Client: The target is the LexA repressor DNA-binding domain-containing protein from Bacillaceae.

Target sequence: MHNYLLTKAQKRVLNEIALYIEEKNYPPAIRGICERLNLASSSTVKGHLDSLKEKGYLTWKEGKPRTLRMLISIEKKQK

Starting minibinder: SSLVREVYDILKKNPLIASEGFVLEKDKNGNEVPVIDEEMAHDLSLEFKKMLKLSEKTARAATRKALKIILAEYKAARQ

A model of the two together, with the target as the first chain:
């Protein structure tokens, strides 16, 4: 259980990625996530992505844009 | 009660689902500690309401009690 626990910010990031992929049919780049969450810093988003990858929710290929993939299904929330 | 035990047993068998009921929040010292995610706990209670044919009030109470027990066990195991 502990390995799956997320912060509120991490839950928001993961949910927005899921919504983006469902809407666009391709994964976001980091800037796309920043824009959707109204976050100024891409390094903040990258830190969340690194944590999500370590926890097993996401994977990607370093240096290759739009290669982000979801590894664990979540319920998407649109509000 | 046996209802709380039944909900608890289901959550223990499904650790990814159970983990959605918690969120990491920072305490006064900046440590990330798990607390009940109230929005997701409500969503879980509605699923248990349907599954176990309960009133909404009963499902909410049983789900919240089961999550509290799991949280307490989690905290005890990390000592």
């Amino acid at each position: 259980m502990h390995n799956y626990l997320l912060t509120k910010a991490q839950k928001r990031v993961l949910n927005e990625i899921a919504l983006y992929i469902e809407e666009k049919n391709y994964p976001p780049a980091i800037r796309g996530i920043c824009e959707r969450l109204n976050l100024a810093s891409s390094s903040t988003v990258k830190g969340h992505l690194d944590s999500l990858k370590e926890k097993g929710y996401l994977t990607w290929k370093e240096g290759k844009p739009r290669t982000l993939r979801m590894l664990i299904s979540i319920e998407k929330k649109q509000k | 009660s046996s209802l709380v035990r039944e909900v608890y047993d289901i959550l223990k068998k499904n650790p990814l689902i159970a983990s959605e009921g918690f969120v990491l929040e920072k305490d006064k010292n900046g440590n990330e500690v798990p607390v009940i995610d109230e929005e997701m706990a409500h969503d879980l209670s509605l699923e248990f309401k349907k599954m176990l044919k309960l009133s909404e009030k009963t499902a909410r109470a049983a789900t919240r009690k089961a999550l509290k027990i799991i949280l307490a066990e989690y905290k005890a195991a990390r000592q």

Consultant: All structures and binding outcomes here are computed, and none has been checked by experiment.

Client: What happens with E20L and E47R in the binder?

Consultant: The pair is expected to enhance affinity and becomes the best design so far. Binder position 20, in helix 2, keeps its backbone hydrogen bond to target K11, and the leucine adds contact with target Y57, I72 and I74, a greasy patch that probably suits it better than glutamate. In helix 3, R47 hydrogen-bonds to the target S73 backbone, where E47 had no lasting partner. Either substitution could be responsible.

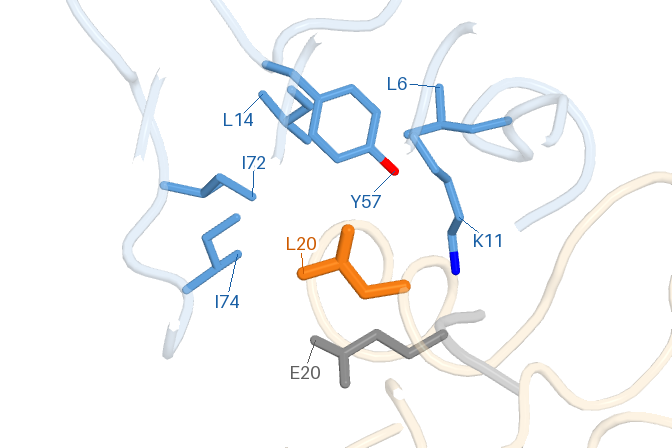
E20L near target K11, Y57, I72 and I74, with the old side chain gray, the new one orange and target residues blue. The close-ups each come from a single predicted structure, whose polar contacts are dashed; the discussion ignores those that don't recur across predictions.

Client: How about L16E with D43T?

Consultant: This candidate comes out behind in the prediction. In helix 2, binder L16 lies against target Y4, Y57 and I72; glutamate loses Y57, perhaps because a short acid covers aromatic surface poorly. Position 43 in helix 3 is marginal before and after, and binder R47 loses its bond to target S73.

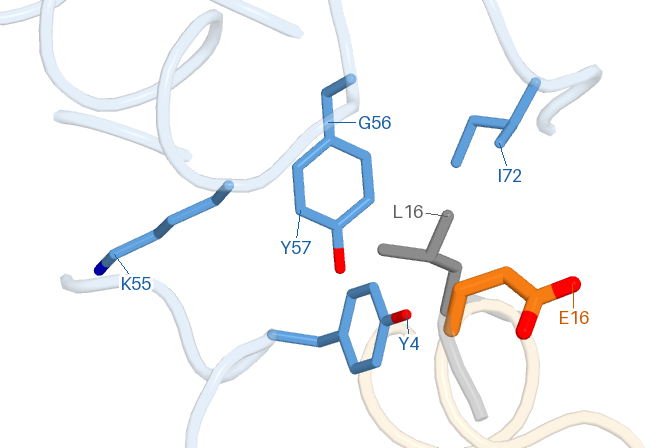
L16E with target Y4, Y57 and I72.

Client: And L20D with R47N?

Consultant: They are predicted to weaken binding greatly. No reliable complex emerges, so the new contacts are unknown. Aspartate would put a charge against the target's hydrophobic patch, and asparagine may be too short to reach target S73.

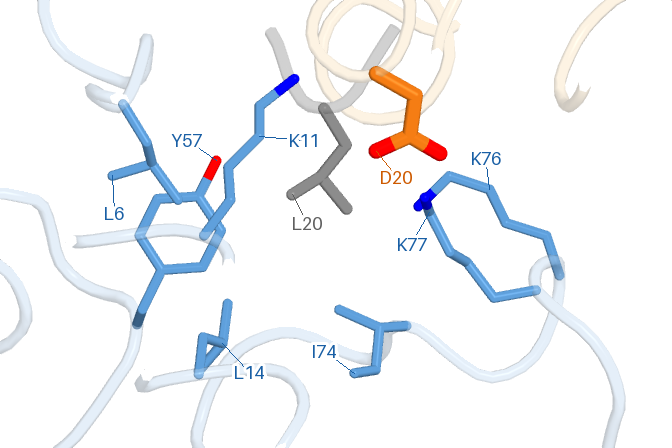
L20D with target K11, Y57 and I74.

Client: What do L20I and D43K do?

Consultant: Predicted affinity is essentially unchanged, so the best design so far stays. Binder I20 keeps the backbone bond to target K11 and contact with I72 and I74, though not Y57, suggesting that a similar-sized hydrophobe can serve. Position 43 only skims the target with either charge.

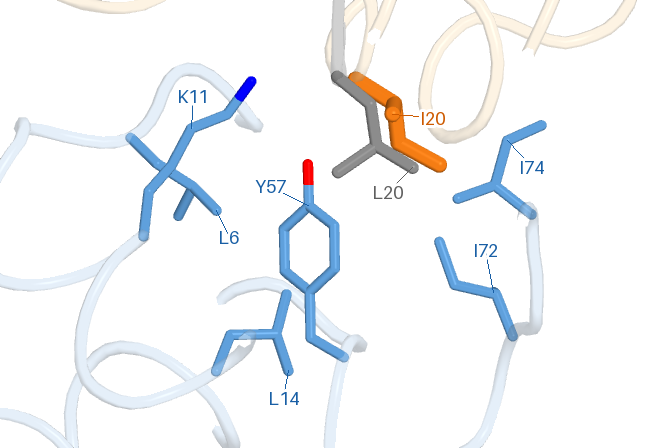
L20I with target K11, Y57, I72 and I74.

Client: What about S19K and L24I?

Consultant: This combination is computed to be highly unfavorable, and it yields no trustworthy binding geometry. Binder S19, in helix 2, touches target Y4 and bonds to the M1 backbone. Binder L24, in strand 1, meets target L5, L6 and T7 and pairs its backbone with L6. A long lysine or a branch close to the backbone might crowd these sites.

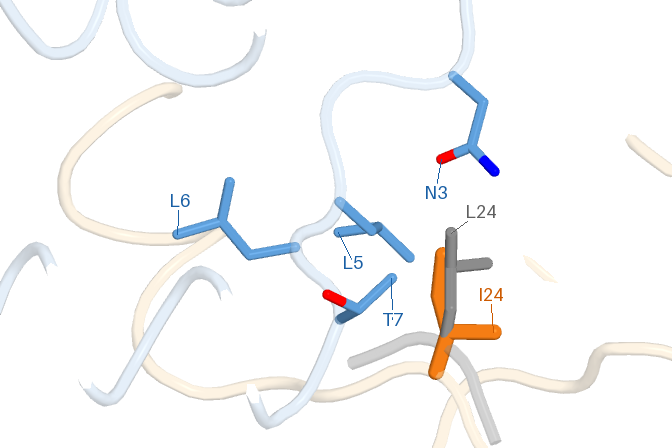
L24I with target L5, L6 and T7.

Client: How do L16K and S19A fare?

Consultant: They are predicted to strengthen binding, and both are carried forward. Binder K16 retains leucine's contacts with target Y4, Y57 and I72, adds contact with G56 and a hydrogen bond to its backbone, and bonds to Y57 through its own main chain. Lysine plausibly fits because it offers a greasy stem with a polar tip. Binder A19 keeps target Y4 and trades the M1 bond for contact with L5, while binder L20 lets go of target I74. The credit cannot be divided between the substitutions.

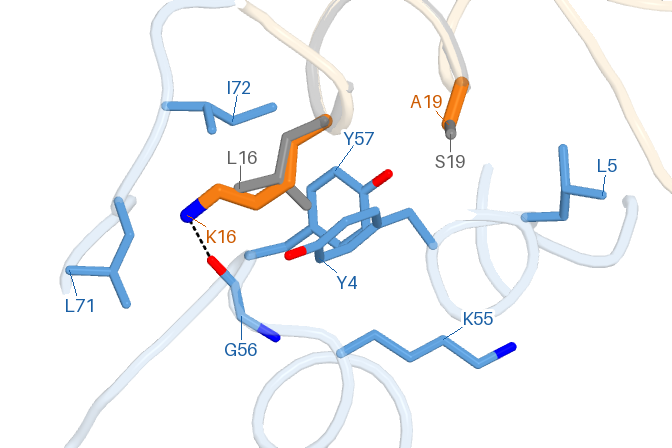
L16K and S19A with target Y4, L5, G56, Y57 and I72.

Client: What if L20Y is combined with L24Y?

Consultant: That is expected to reduce affinity sharply, with no dependable placement of the binder. The leucines sit against target Y57 and I72 and along target L5 to T7, respectively; a tyrosine ring may be too bulky at one or both sites.

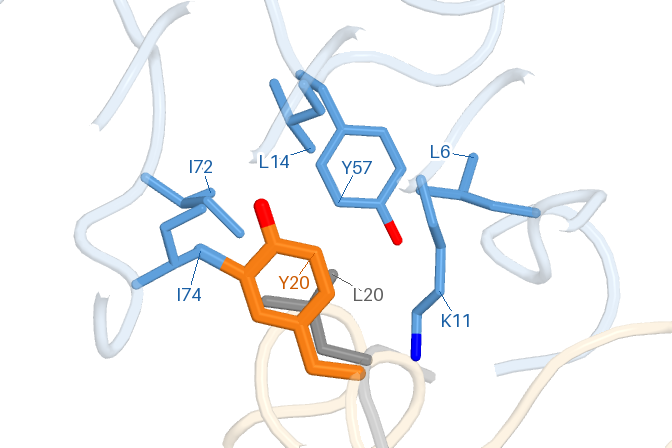
L20Y with target K11, Y57, I72 and I74.

Client: And E32I with R78M?

Consultant: The candidate comes out ahead in the prediction and is now the best design so far. In helix 4, binder R78 only grazes target L5, whereas M78 rests against target H2, as a flexible nonpolar chain can on a ring. Binder L20 regains target I74. In strand 2, position 32 goes from brushing target T7 to no lasting contact, so the interface does not reveal a role for the isoleucine.

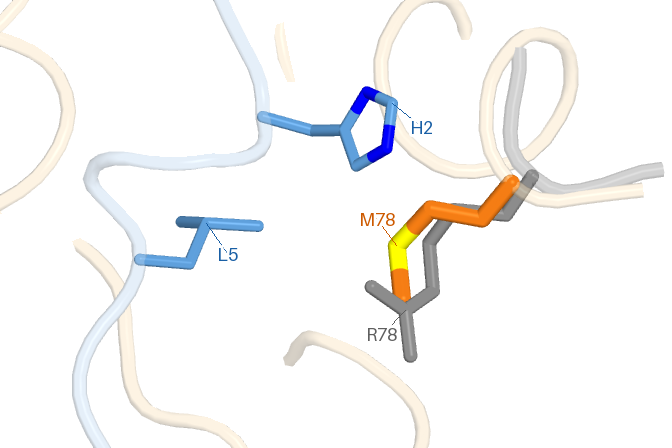
R78M with target H2 and L5.

Client: What comes of L24V and M78E?

Consultant: Binding is predicted to weaken greatly. Binder V24 keeps the backbone pairing with target L6 but no longer nestles against that residue, probably because valine is shorter. Binder E78 touches target M1 instead of H2, and binder L20 loses target I74.

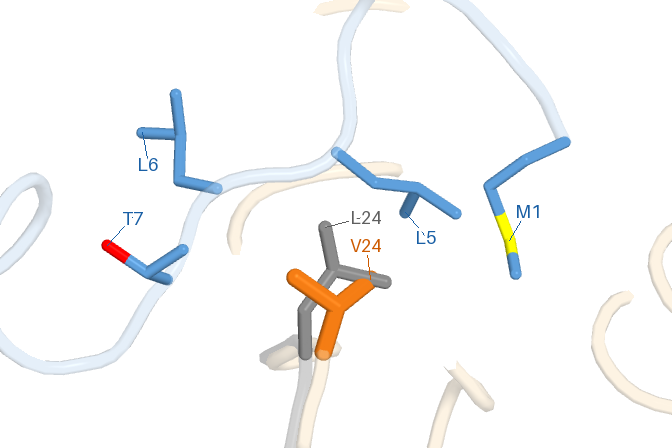
L24V with target L5, L6 and T7.

Client: How about K16R and L24F?

Consultant: They fall far behind in the prediction, without a credible complex to inspect. Arginine keeps the charge at binder position 16, but its broad tip may fit poorly near target G56. Phenylalanine could equally be disrupting the strand pairing with target L6.

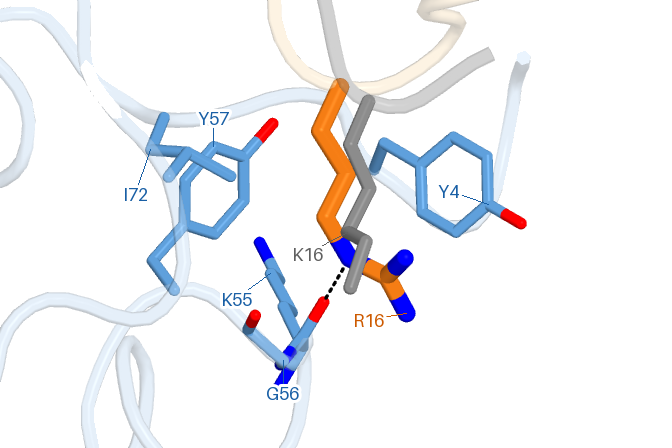
K16R with target Y4, G56, Y57 and I72.

Client: What is the result of V23L with M78T?

Consultant: It is computed to be unfavorable. In strand 1, binder V23 touches target T7, K8 and K11; leucine loses T7, perhaps fitting the strand less snugly. Binder T78 does not hold on to target H2, and binder K16 loses close contact with target G56 and Y57. New contacts elsewhere with target M1 and L5 evidently do not compensate.

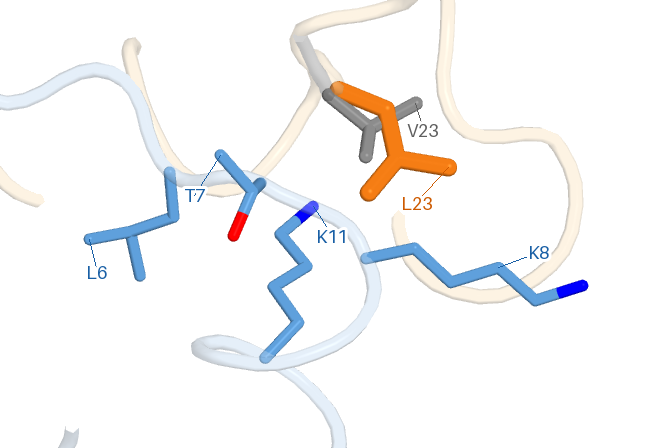
V23L with target T7, K8 and K11.

Client: And L20V with M78R?

Consultant: A large reduction in affinity is expected. Binder V20 keeps its backbone bond to target K11 but loses Y57, I72 and I74, suggesting that it is too short for the patch. Binder K16 also comes away from target Y57 and I72. This happens even though binder R78 hydrogen-bonds to target H2 and binder E25 gains a salt bridge to target K8.

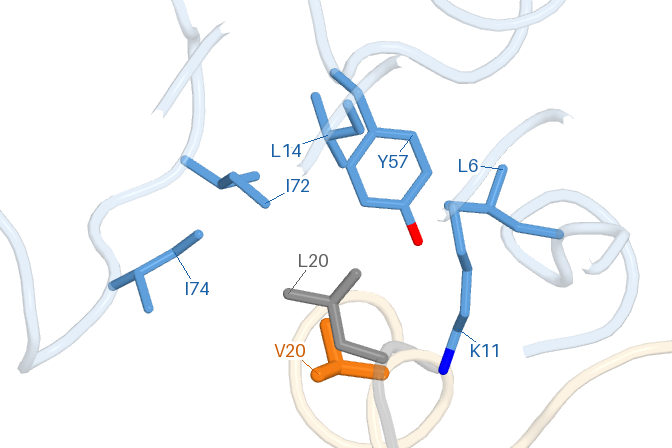
L20V with target K11, Y57, I72 and I74.

Client: What about K16F and F22Y?

Consultant: The prediction puts this candidate behind. Binder F16 covers the same target residues as lysine, but the hydrogen bonds to G56 and Y57 vanish, and binder L20 loses target Y57 and I72. Hydrophobic coverage alone seems insufficient at position 16. In strand 1, binder Y22 behaves like phenylalanine, touching target L5 and bonding to K11 through its backbone.

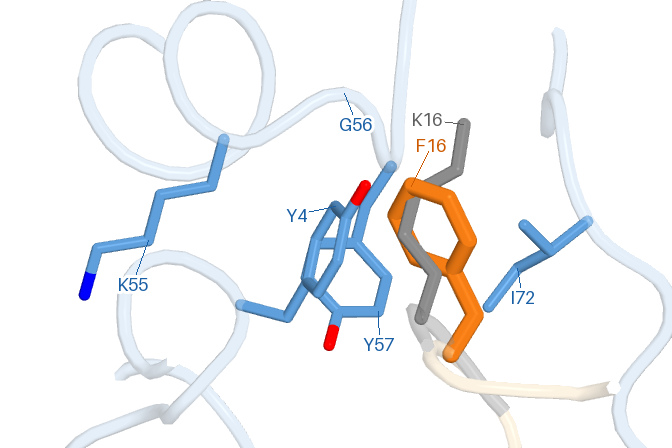
K16F with target Y4, G56, Y57 and I72.

Client: How do K16I and R47V compare?

Consultant: They are expected to reduce affinity. Binder I16 still meets target Y4, Y57 and I72 but loses G56 and the hydrogen bonds, consistent with a need for lysine's reach and polar tip. Binder L20 loses target I72. In the best design so far, R47 only brushes target S73 and E75, so little visible contact is lost with valine.

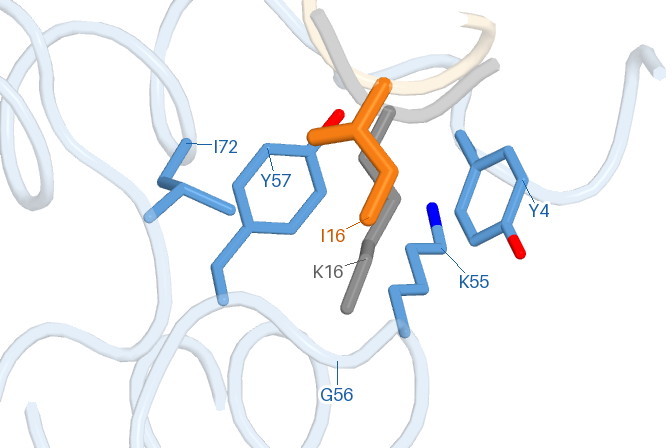
K16I with target Y4, G56, Y57 and I72.

Client: What happens with M40G and Y74E?

Consultant: The pair is computed to be favorable and joins the best design so far. Binder position 40, in helix 3, is peripheral with either residue. In helix 4, binder Y74 touches target M1, H2 and L5, while E74 keeps only M1. Elsewhere, binder F22, P34 and D37 gain contact with target M1, L5 and K11, respectively, while binder L24 loses target T7 and binder M78 loses target H2. Removing bulk may let the binder settle differently, but the contacts do not clearly explain the gain.

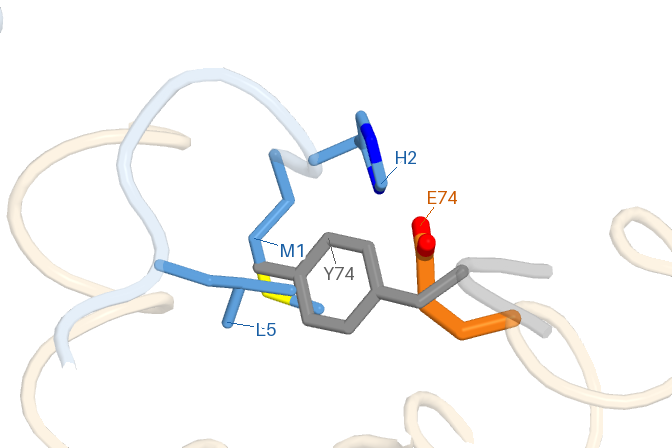
Y74E with target M1, H2 and L5.

Client: And A18W with D43Q?

Consultant: These are predicted to weaken binding substantially. Binder D43 now touches target I74 and forms a salt bridge with K76; neutral glutamine keeps only I74. In helix 2, binder A18 scarcely reaches target M1, whereas tryptophan covers M1 and L5, but binder F22 and I70 lose M1, possibly displaced by the ring. Binder D37 also loses close contact with target K11.

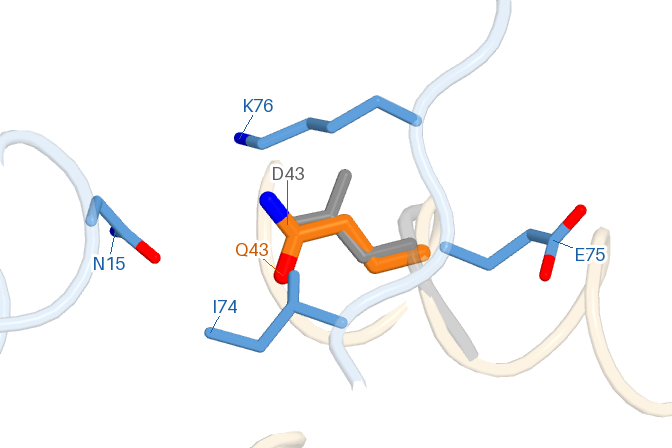
D43Q with target I74 and K76.

Client: What do L24Y and L46V give?

Consultant: A strongly unfavorable computed result. Binder Y24 hydrogen-bonds to target H2 and still touches L5, but gives up L6 and the backbone pairing, which probably helps align the binder. In helix 3, binder L46 lies along target E75, K76 and K77, while the shorter valine has no lasting contact.

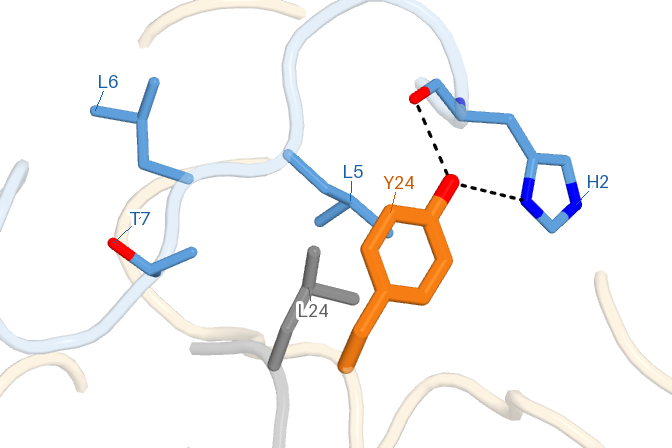
L24Y with target H2, L5 and L6.

Client: How about P34Q and L46R?

Consultant: The candidate comes out behind in the prediction. In strand 2, binder position 34 touches target L5 either way. Binder R46 keeps only target K77, losing E75 and K76, perhaps because its charge is unwelcome beside lysines. Nearby, binder D43 loses target I74 and binder R47 loses a hydrogen bond to target S73.

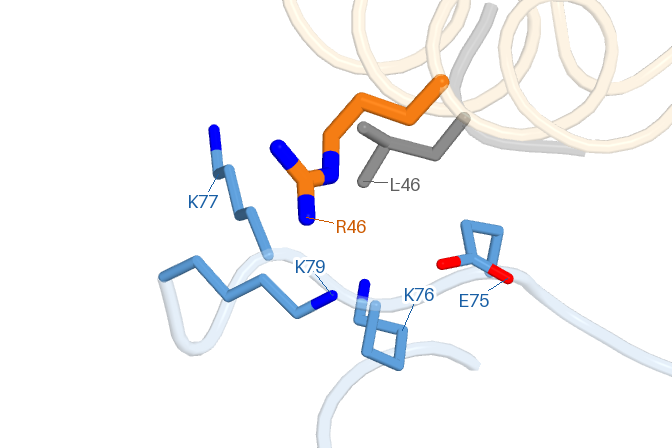
L46R with target E75, K76 and K77.

Client: And E39Y with R47N?

Consultant: Together they are expected to reduce affinity. In helix 3, binder E39 forms a salt bridge with target K76 that tyrosine cannot replace. Binder R47 here hydrogen-bonds to the backbone and side chain of target S73, whereas asparagine merely grazes E75. Binder D43 and L46 also lose contacts, suggesting that the helix loosens its hold.

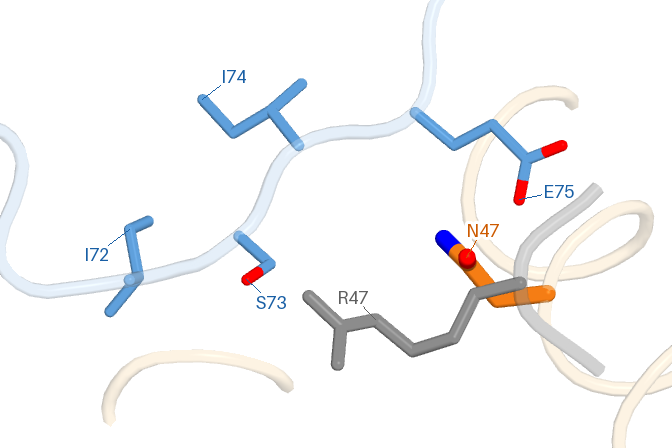
R47N with target S73 and E75.

Client: Which design is best overall?

Consultant: The one carrying L16K, S19A, E20L, E32I, M40G, E47R, Y74E and R78M. It comes out far ahead of the start in the prediction, with a confidently modelled interface.

Final sequence: SSLVREVYDILKKNPKIAALGFVLEKDKNGNIVPVIDEEGAHDLSLRFKKMLKLSEKTARAATRKALKIILAEEKAAMQ

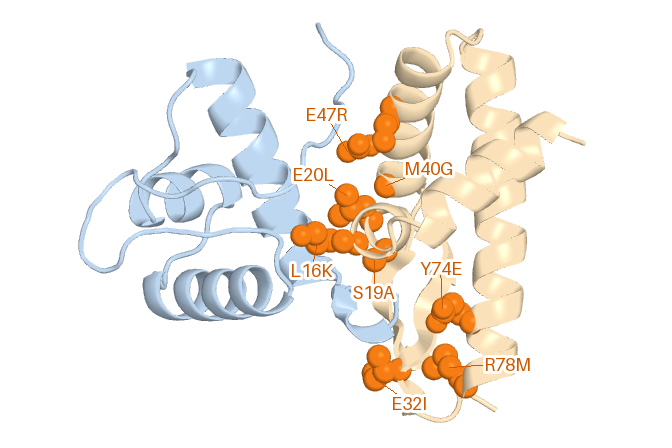
The whole final complex, with the target pale blue, the binder pale orange and side chains that differ from the start as orange spheres.

Client: What does this target want from a binder?

Consultant: Substitutions came in pairs, so individual preferences are inferences. In binder helix 2, the predictions favor lysine at 16, lying over target Y4, Y57 and I72 and bonding to G56, a small residue at 19, and leucine or perhaps isoleucine at 20 beside the hydrophobic patch.

In strand 1, they favor binder F22, V23 and L24 along target L5 to K11, with the backbone paired to L6. Every candidate replacing L24 falls far behind in the prediction. Binder D37 adds a salt bridge to target K11.

In helix 3, they favor acids at 39 and 43 facing target K76, leucine at 46, arginine at 47 for target S73, and lysine at 50 for target E75. The case for the retained residues at 32, 40, 74 and 78 is less clear.

The predictions argue against acidic, short or aromatic side chains at binder position 20, losing lysine at 16, bulk at 18 or 19, and trading the strand pairing or helix 3 salt bridges for new contacts elsewhere.